Shaping an antibody to a minor capsid protein

A protein surface that mixes greasy side chains with charged ones poses a chemical problem: a binder has to cover the former without cutting the latter off from water or a suitable partner. That was the problem on the strands and loops of this target, a minor capsid protein from Eggerthellaceae, or possibly one domain of it.

The target sequence was: MIPPIPISVRTSSIRVRKPVESDFGGEYGEPETIENVRFEGVSAMVRDEYRLVDGAKGLLWVDATSKGAFAIPEGSLVSVDGGEWLTAASVAPFKGFGTRIHHWEIQLS

The starting antibody Fv was: VH: QVQLVQSGAEVKKPGASVKVSCKASGYTFTNSYMHWVRQAPGQGLEWMGEILPYKGITNYNEKFNTRVTMTRDTSTSTVYMELSSLRSEDTAVYYCVLSPPPDDETLSNYWGQGTTVTVSS VL: DIQLTQSPSFLSASVGDRVTITCSASTSVDDVEWYQQKPGKAPKLLIYTTSNLLSGVPSRFSGSGSGTEFTLTISSLQPEDFATYYCHQDESYPYTFGQGTKLEIK

Computed backbone of the complex, before any changes:
Amino acid sequence: MIPPIPISVRTSSIRVRKPVESDFGGEYGEPETIENVRFEGVSAMVRDEYRLVDGAKGLLWVDATSKGAFAIPEGSLVSVDGGEWLTAASVAPFKGFGTRIHHWEIQLS
Amino acid sequence: QVQLVQSGAEVKKPGASVKVSCKASGYTFTNSYMHWVRQAPGQGLEWMGEILPYKGITNYNEKFNTRVTMTRDTSTSTVYMELSSLRSEDTAVYYCVLSPPPDDETLSNYWGQGTTVTVSS
Amino acid sequence: DIQLTQSPSFLSASVGDRVTITCSASTSVDDVEWYQQKPGKAPKLLIYTTSNLLSGVPSRFSGSGSGTEFTLTISSLQPEDFATYYCHQDESYPYTFGQGTKLEIK
Repeated sequence: MIPPIPISVRTSSIRVRKPVESDFGGEYGEPETIENVRFEGVSAMVRDEYRLVDGAKGLLWVDATSKGAFAIPEGSLVSVDGGEWLTAASVAPFKGFGTRIHHWEIQLS
Repeated sequence: QVQLVQSGAEVKKPGASVKVSCKASGYTFTNSYMHWVRQAPGQGLEWMGEILPYKGITNYNEKFNTRVTMTRDTSTSTVYMELSSLRSEDTAVYYCVLSPPPDDETLSNYWGQGTTVTVSS
Repeated sequence: DIQLTQSPSFLSASVGDRVTITCSASTSVDDVEWYQQKPGKAPKLLIYTTSNLLSGVPSRFSGSGSGTEFTLTISSLQPEDFATYYCHQDESYPYTFGQGTKLEIK
């Protein structure tokens, strides 16, 4: 297993609203909280290291050990530390040796 | 379909190095960890470490940390494991093992065919 | 390191027998995996998350346990079950396997 991202750098909390099916789209469930996550805003170095989606505002790491963690669906709304609601535009799951999820890397836009 | 094809058997002398390759196909090469696991004759399985090809991030079992190097070549979809300062105890079959790719419904990891490395004088 | 100790290391049994292999962890783990390895072949995952059979694995295989004690059971042993079985944890670095249980069919 890859070691968890250190708690000392996981200093953010997020609120997540998952998409729900509706006749017209654009509906979201009640907010759910995930604590102990890492958010980095977009920078030249981050942009160079990742294939960022158009309009990305930052990169979010959610560790499987983050309190309240779950697999965030693409298209979910995410608020970092009470900030504006962003969209989970890309969700990349990273697994350990077998089927266990180690963490997700999420691009917010 | 996911396939992992490893380089052929190697015979080495003590003190030498060996570099084993693992060519991957059938998935997005950068998305999943590649691990190396070895098995000495008649013995069990030993995890050596892992690499994430997308960023080249490595994590090694401390047992091998000073002797193992894992690298990747994204242009050929190949990962490499190099073990230096070989000893007779390093005689083993070396497997590359792929963590299940994103969207893989089987929920299983994939194993290469194995590469036999024999260290003898 | 989390050590996984399997018992027994060797087992000889007849077709039709019920076989149980145990895996003891040196500290509590959430789950283990079970692998089957036939001679000359790479290991194959049978059971993930302690008790979930991978698709295509015969229903005679089952897994259970929690904490430090886990078991793999084969309810009615078949000739093709001749293999070595490994428990594995991928919860804590470094990942570790049990020493293996070699199952021989008589």

All structures were modeled, and every effect on binding is a computed estimate that no experiment has checked. Numbering runs sequentially along each chain, and antibody residues are marked VH or VL. At each step a script made swaps in the best design so far, the incumbent.

Step one combined VH N109A with VL D90I, in the third loop of each chain. The starting antibody had no reliable placement on the target, so neither old residue had known partners. The pair was predicted to weaken binding. Removing these polar groups left the placement just as uncertain.

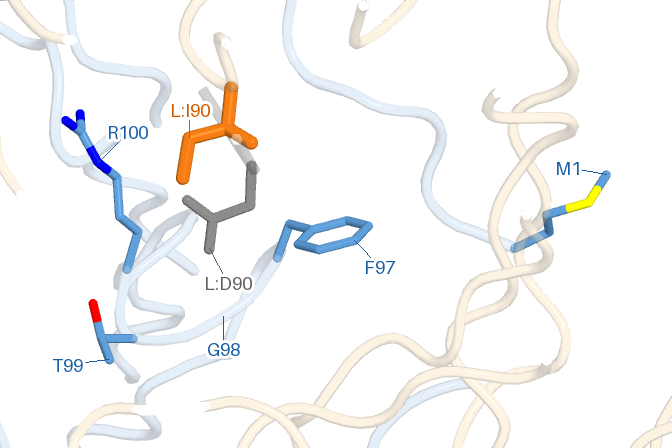
VL D90I is shown near target Met1 and Phe97 to Arg100, with old side chains gray, new ones orange and target residues blue. In every panel, a dashed line is a polar contact in that particular model; the discussion ignores those that don't recur across predictions.

Step two put leucine in place of a histidine and an aspartate, again without known partners, through VH H35L and VL D90L. Predicted binding weakened, and no dependable complex emerged to say why.

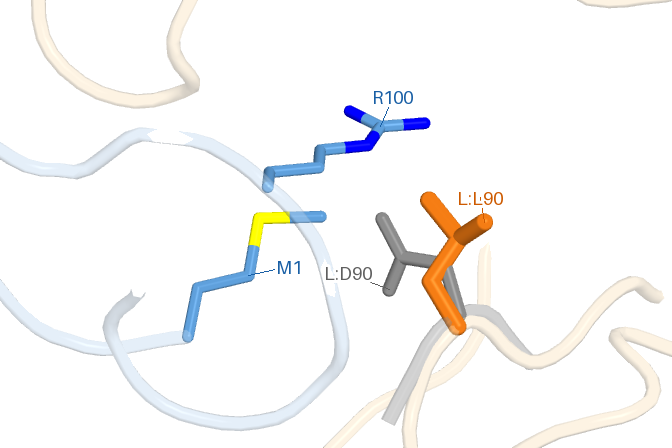
VL D90L is shown with target Met1 and Arg100.

Step three took away acidic side chains, whose contacts were also unknown, with VH E50L and VL D90K. This too was predicted to weaken binding. Making the antibody more positive had not settled it on the target.

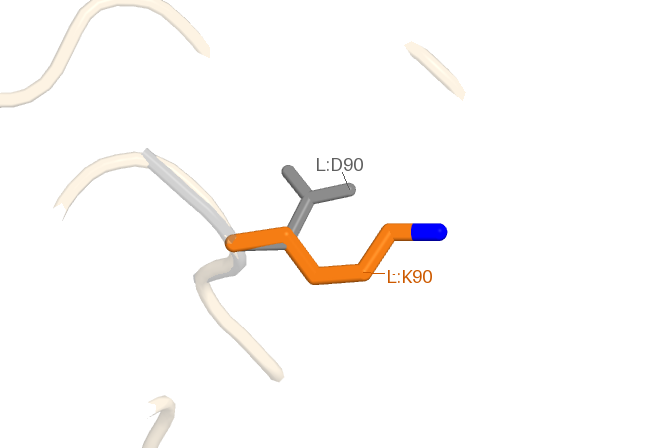
VL D90K is shown, with no target residue close enough to draw.

Step four, VH Y33W/H35Y, enlarged rings in the first VH loop that had no assigned contacts. The modeled effect was weaker binding, and the extra aromatic surface found no consistent place to rest.

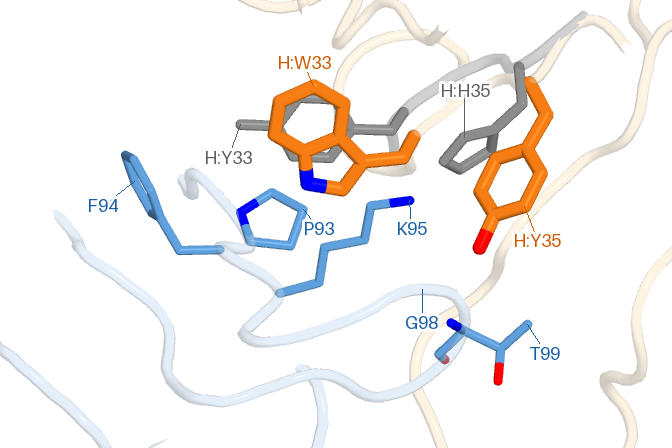
VH Y33W/H35Y is shown with target Pro93, Phe94, Lys95, Gly98 and Thr99.

Step five was VH L52F/P100L, replacing a leucine and a proline whose partners were likewise undefined. Binding was predicted to weaken. The complex remained unresolved, and the starting design stayed the incumbent.

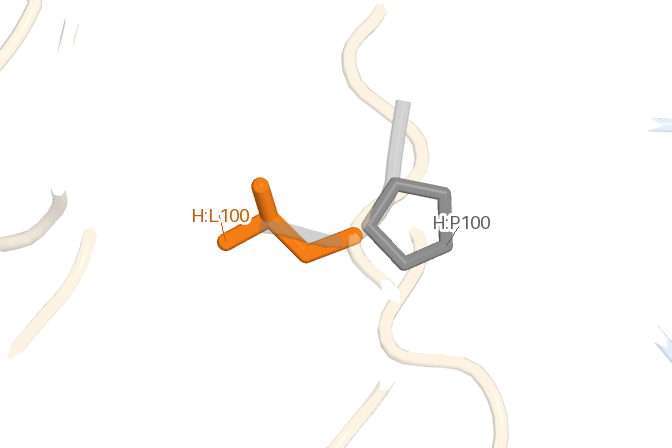
VH P100L is shown, with no target residue within drawing range.

Step six, VH Y33L/K55D, shrank a tyrosine in the first loop and reversed a charge in the second, both still without known contacts. It was predicted to strengthen binding, and it became the incumbent. Now there was an interface to read: VH Leu33 lay against target His102, and VH Asp55 formed a salt bridge with target Arg38. A lysine might have repelled that arginine, and leucine may have fitted where the larger rings could not, but the swaps were never separated.

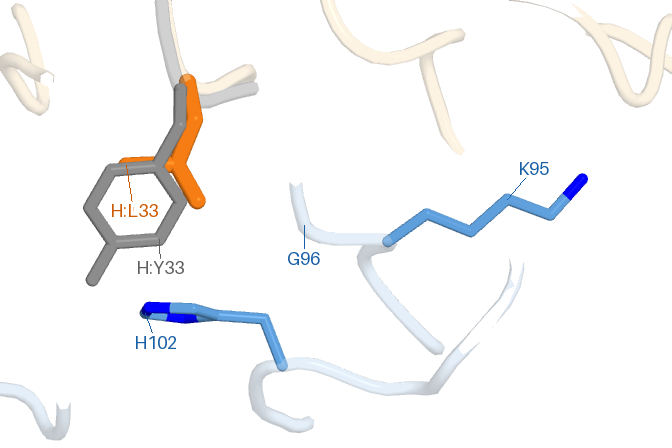
VH Y33L is shown with target Lys95, Gly96 and His102.

Step seven paired VH V97E with VL Y95S. Both old side chains rested on target Phe97, and the tyrosine also reached target Pro3. The prediction was far weaker binding, with no reliable placement left. Setting a carboxylate beside a phenyl ring while stripping away some of its cover probably spoiled a hydrophobic pocket.

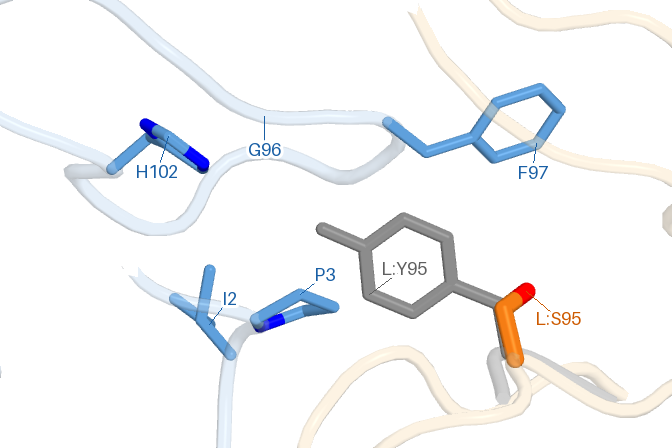
VL Y95S is shown with target Ile2, Pro3, Gly96, Phe97 and His102.

Step eight made VH T28R and VL E91V. The threonine only grazed target Glu49, while the glutamate had a salt bridge to target Arg100 and backbone hydrogen bonds to target Met1 and Ile2. Predicted binding was essentially unchanged, so the incumbent stood. VH Arg28 hydrogen-bonded to the backbone of target Glu49 and leaned on target Tyr50, but came close to the like charge of target Arg51. VL Val91 made only faint contact, and VL Asp30 took over the pairing with target Arg100. Gains and losses may have canceled.

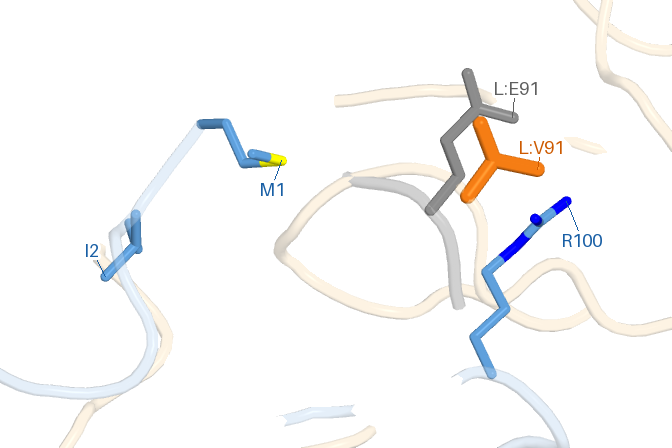
VL E91V is shown with target Met1, Ile2 and Arg100.

Step nine changed the third VH loop with P100L/L107F. Both old residues brushed target Lys95, and the leucine also brushed target Thr99. The swaps were predicted to weaken binding greatly, and the complex lost its definition. Light contact need not mean spare room, and the proline may also have held the loop in shape.

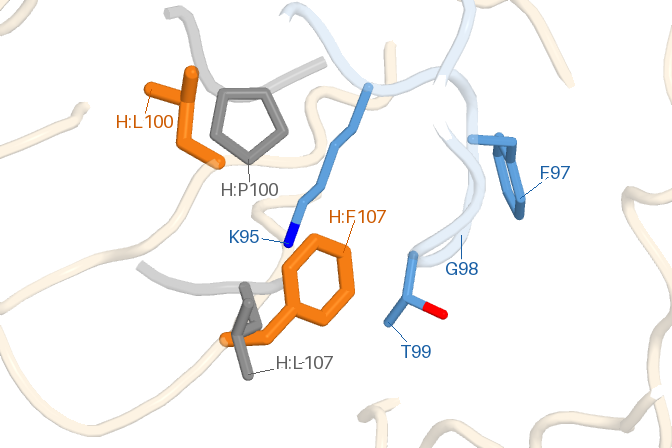
VH P100L/L107F is shown with target Lys95, Phe97, Gly98 and Thr99.

Step ten joined VH P53L to VL E91I. The proline had no lasting target contact, and the glutamate still held target Arg100 and the backbone of target Met1 and Ile2. This pair was predicted to strengthen binding and was carried forward. VL Ile91 kept the backbone bond to target Met1 and lay along target Arg100, which again paired with VL Asp30. VL Tyr93 picked up target Pro4. VH Leu53 made no steady contact, but its neighbor VH Tyr54 shifted from target Tyr50 to Arg47. Isoleucine may have covered the arginine better than valine had, although a reshaped VH loop could equally explain the gain.

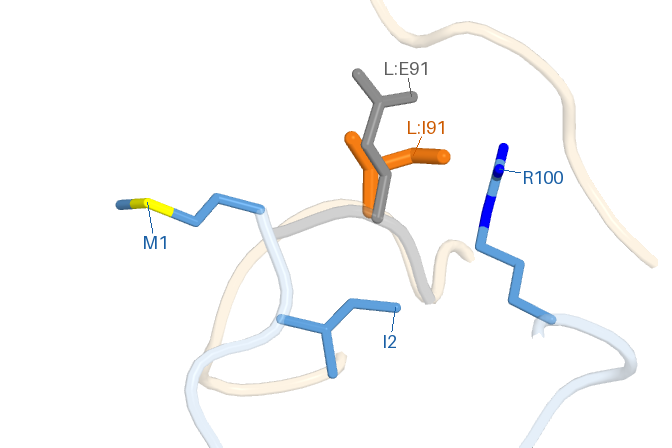
VL E91I is shown with target Met1, Ile2 and Arg100.

Step eleven tried VH S99I with VL E33V. The serine hydrogen-bonded to the backbone of target Lys95 and Gly96, and the glutamate skimmed target Gly98 and Thr99. Binding was predicted to weaken sharply, and the antibody no longer docked convincingly. A branched side chain so near the target backbone may have been too bulky, though losing the glutamate could also have mattered.

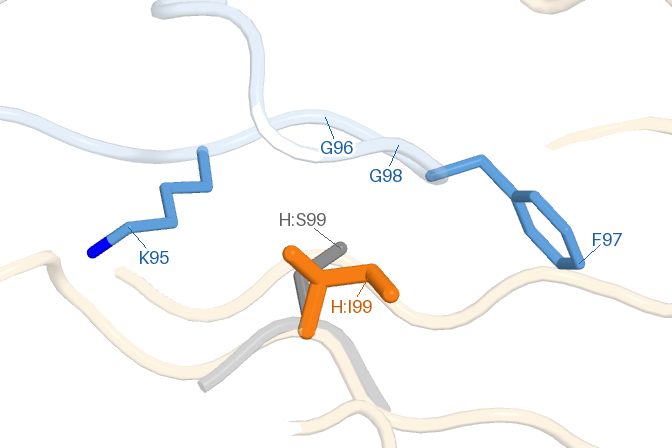
VH S99I is shown with target Lys95, Gly96, Phe97 and Gly98.

Step twelve combined VH L52S with VL D90L. The leucine lightly touched target Arg38 and His103, while the aspartate lay against target Gly98 and formed a salt bridge with target Arg100. A large weakening of binding was predicted, with no settled complex. Leucine could not replace the aspartate's polar interactions, and serine may have left a gap in the VH loop.

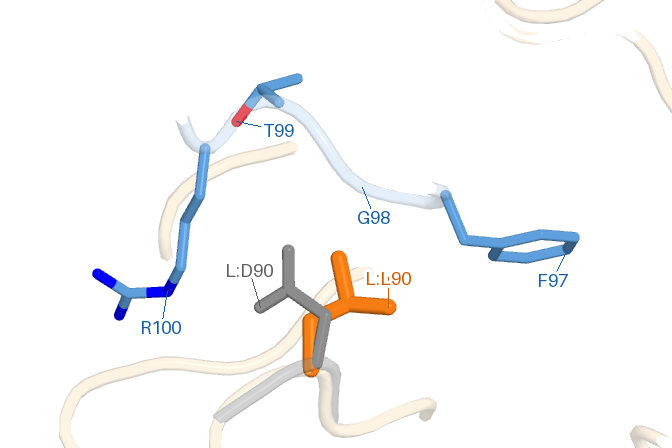
VL D90L is shown with target Phe97, Gly98, Thr99 and Arg100.

Step thirteen was VL I91W/Y95I. The isoleucine lay on target Arg100 and bonded to the backbone of target Met1, and the tyrosine rested on target Phe97. Predicted binding stayed about level, and the incumbent was retained. VL Trp91 still covered the arginine but lost the backbone bond. VL Ile95 still met target Phe97, while VH Trp47 let go of it. Both positions seemed to tolerate quite different shapes.

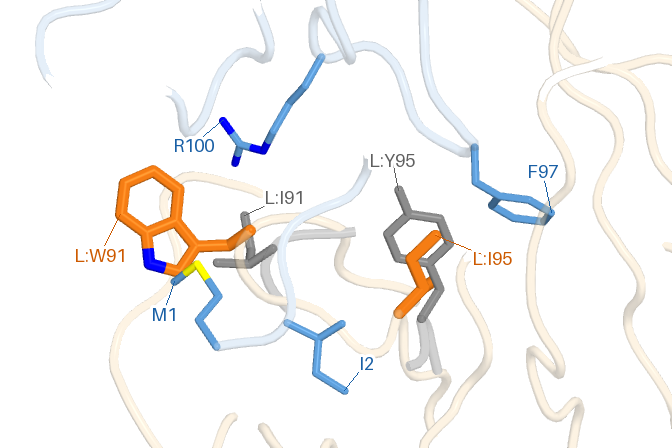
VL I91W/Y95I is shown with target Met1, Ile2, Phe97 and Arg100.

Step fourteen brought VH I57Y/S99F together with VL Y93L. The isoleucine sat on target Pro6 and Val9, the serine bonded to the backbone of target Lys95 and Gly96, and the tyrosine covered target Pro3 and Pro4. The combination was predicted to weaken binding severely, and no stable placement survived. Crowding at VH 99 was again plausible, but the changes against the target's proline-rich N-terminal stretch could have done as much harm.

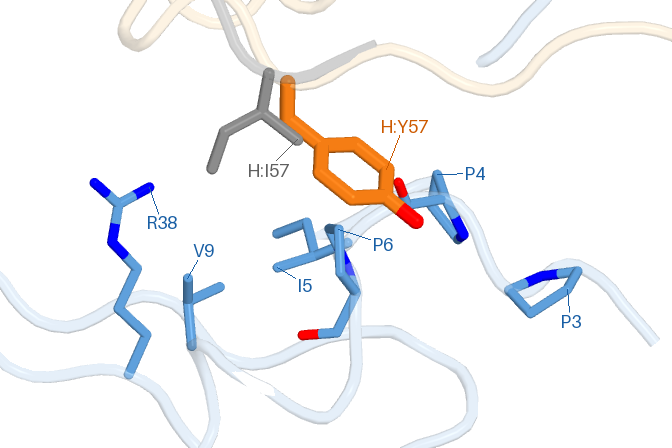
VH I57Y is shown with target Pro3 to Pro6, Val9 and Arg38.

Step fifteen made VH S99A/P102Y and VL Y95K. The serine held those same backbone bonds, the proline touched target Ala92, Pro93 and Phe94, and the tyrosine lay on target Phe97. Stronger binding was predicted, and this became the incumbent. VH Ala99 nestled against target Lys95, suggesting that small size mattered more there than a hydroxyl. VH Tyr102 contacted target Pro93, Phe94 and Ile101 and made a backbone hydrogen bond to Pro93, plausibly using the amide hydrogen that proline lacks. VL Lys95 stayed against target Phe97, presumably through its hydrocarbon stem.

Elsewhere, VH Asn31 gained target Trp61 and VH Phe29 bonded to target Arg47, while VH Glu50 released target His102 and VL Asp90 released target Arg100. With so much rearranged, no single swap could claim the credit.

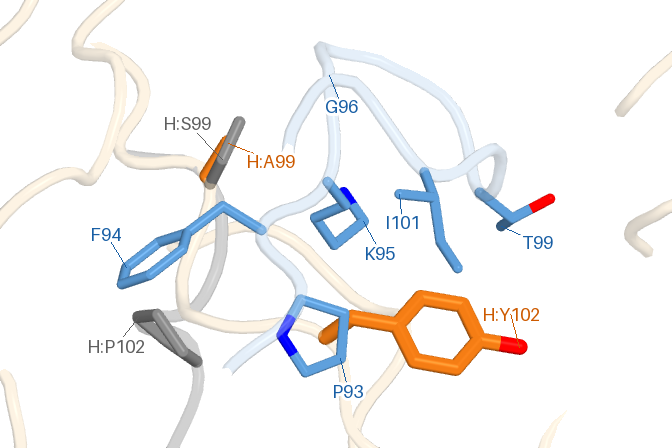
VH S99A/P102Y is shown with target Pro93 to Gly96, Thr99 and Ile101.

Step sixteen, VL D31Y/K95Y, replaced an aspartate that formed a salt bridge with target Arg100 and the lysine beside target Phe97. It was predicted to weaken binding. VL Tyr31 lay against the arginine and hydrogen-bonded to it, VL Tyr95 touched target Pro3 and Phe97, and VL Tyr93 lost target Ile2. A neutral hydroxyl was probably a poor substitute for the charge, though the return to tyrosine at VL 95 may have contributed.

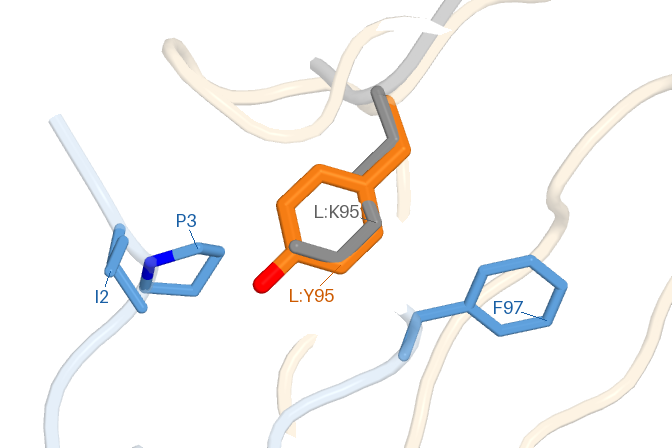
VL K95Y is shown with target Ile2, Pro3 and Phe97.

Step seventeen was VH L52A/N109Y. The leucine grazed target Arg38, Trp61 and His103, and the asparagine hydrogen-bonded to target Lys95 and the backbone of target Phe97. Predicted binding became much weaker, and the placement dissolved into uncertainty. Tyrosine probably could not reproduce the compact amide's bonds, and shrinking the leucine may again have removed support.

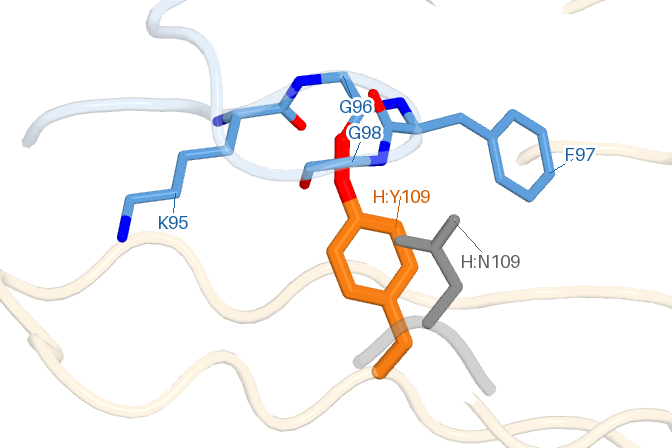
VH N109Y is shown with target Lys95, Gly96, Phe97 and Gly98.

The best design was therefore the one from step fifteen, carrying VH Y33L/P53L/K55D/S99A/P102Y and VL E91I/Y95K. It was predicted to bind far more strongly than the start, with moderate confidence in its interface.

Its sequence was: VH: QVQLVQSGAEVKKPGASVKVSCKASGYTFTNSLMHWVRQAPGQGLEWMGEILLYDGITNYNEKFNTRVTMTRDTSTSTVYMELSSLRSEDTAVYYCVLAPPYDDETLSNYWGQGTTVTVSS VL: DIQLTQSPSFLSASVGDRVTITCSASTSVDDVEWYQQKPGKAPKLLIYTTSNLLSGVPSRFSGSGSGTEFTLTISSLQPEDFATYYCHQDISYPKTFGQGTKLEIK

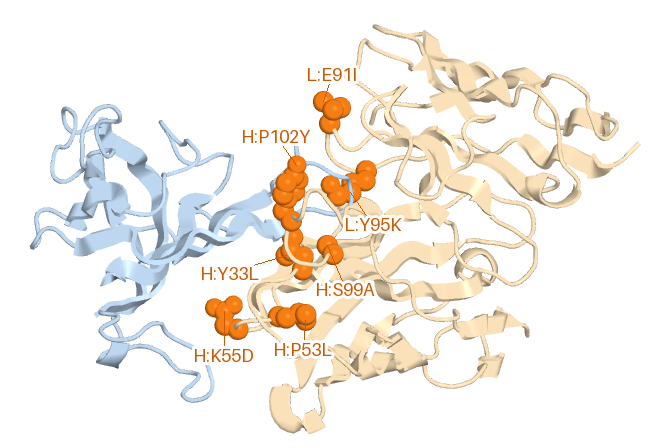
The final complex is shown with the target pale blue, the binder pale orange and side chains differing from the start as orange spheres.

What did this target want? The predictions favored enclosing target Phe97 between the chains, with VH His35, Val97 and Trp111 on one side and VL His88, Phe97 and a long or bulky side chain at VL 95 on the other. Along the neighboring target residues they favored a small residue at VH 99, asparagine at VH 109 and tyrosine at VH 102. They favored acids facing the arginines, VH Asp55 for target Arg38 and VL Asp31 for target Arg100, with isoleucine at VL 91 covering the latter. VH Leu33, Asn31 and Tyr54 met the target's strands, while VH Ile57 and VL Tyr93 covered its N-terminal stretch.

The predictions argued against an acid at VH 97, bulk at VH 99, and replacing VH Leu52, VH Pro100, VH Asn109 or VL Asp90. Since every swap traveled with another, these preferences remained inferences from combinations.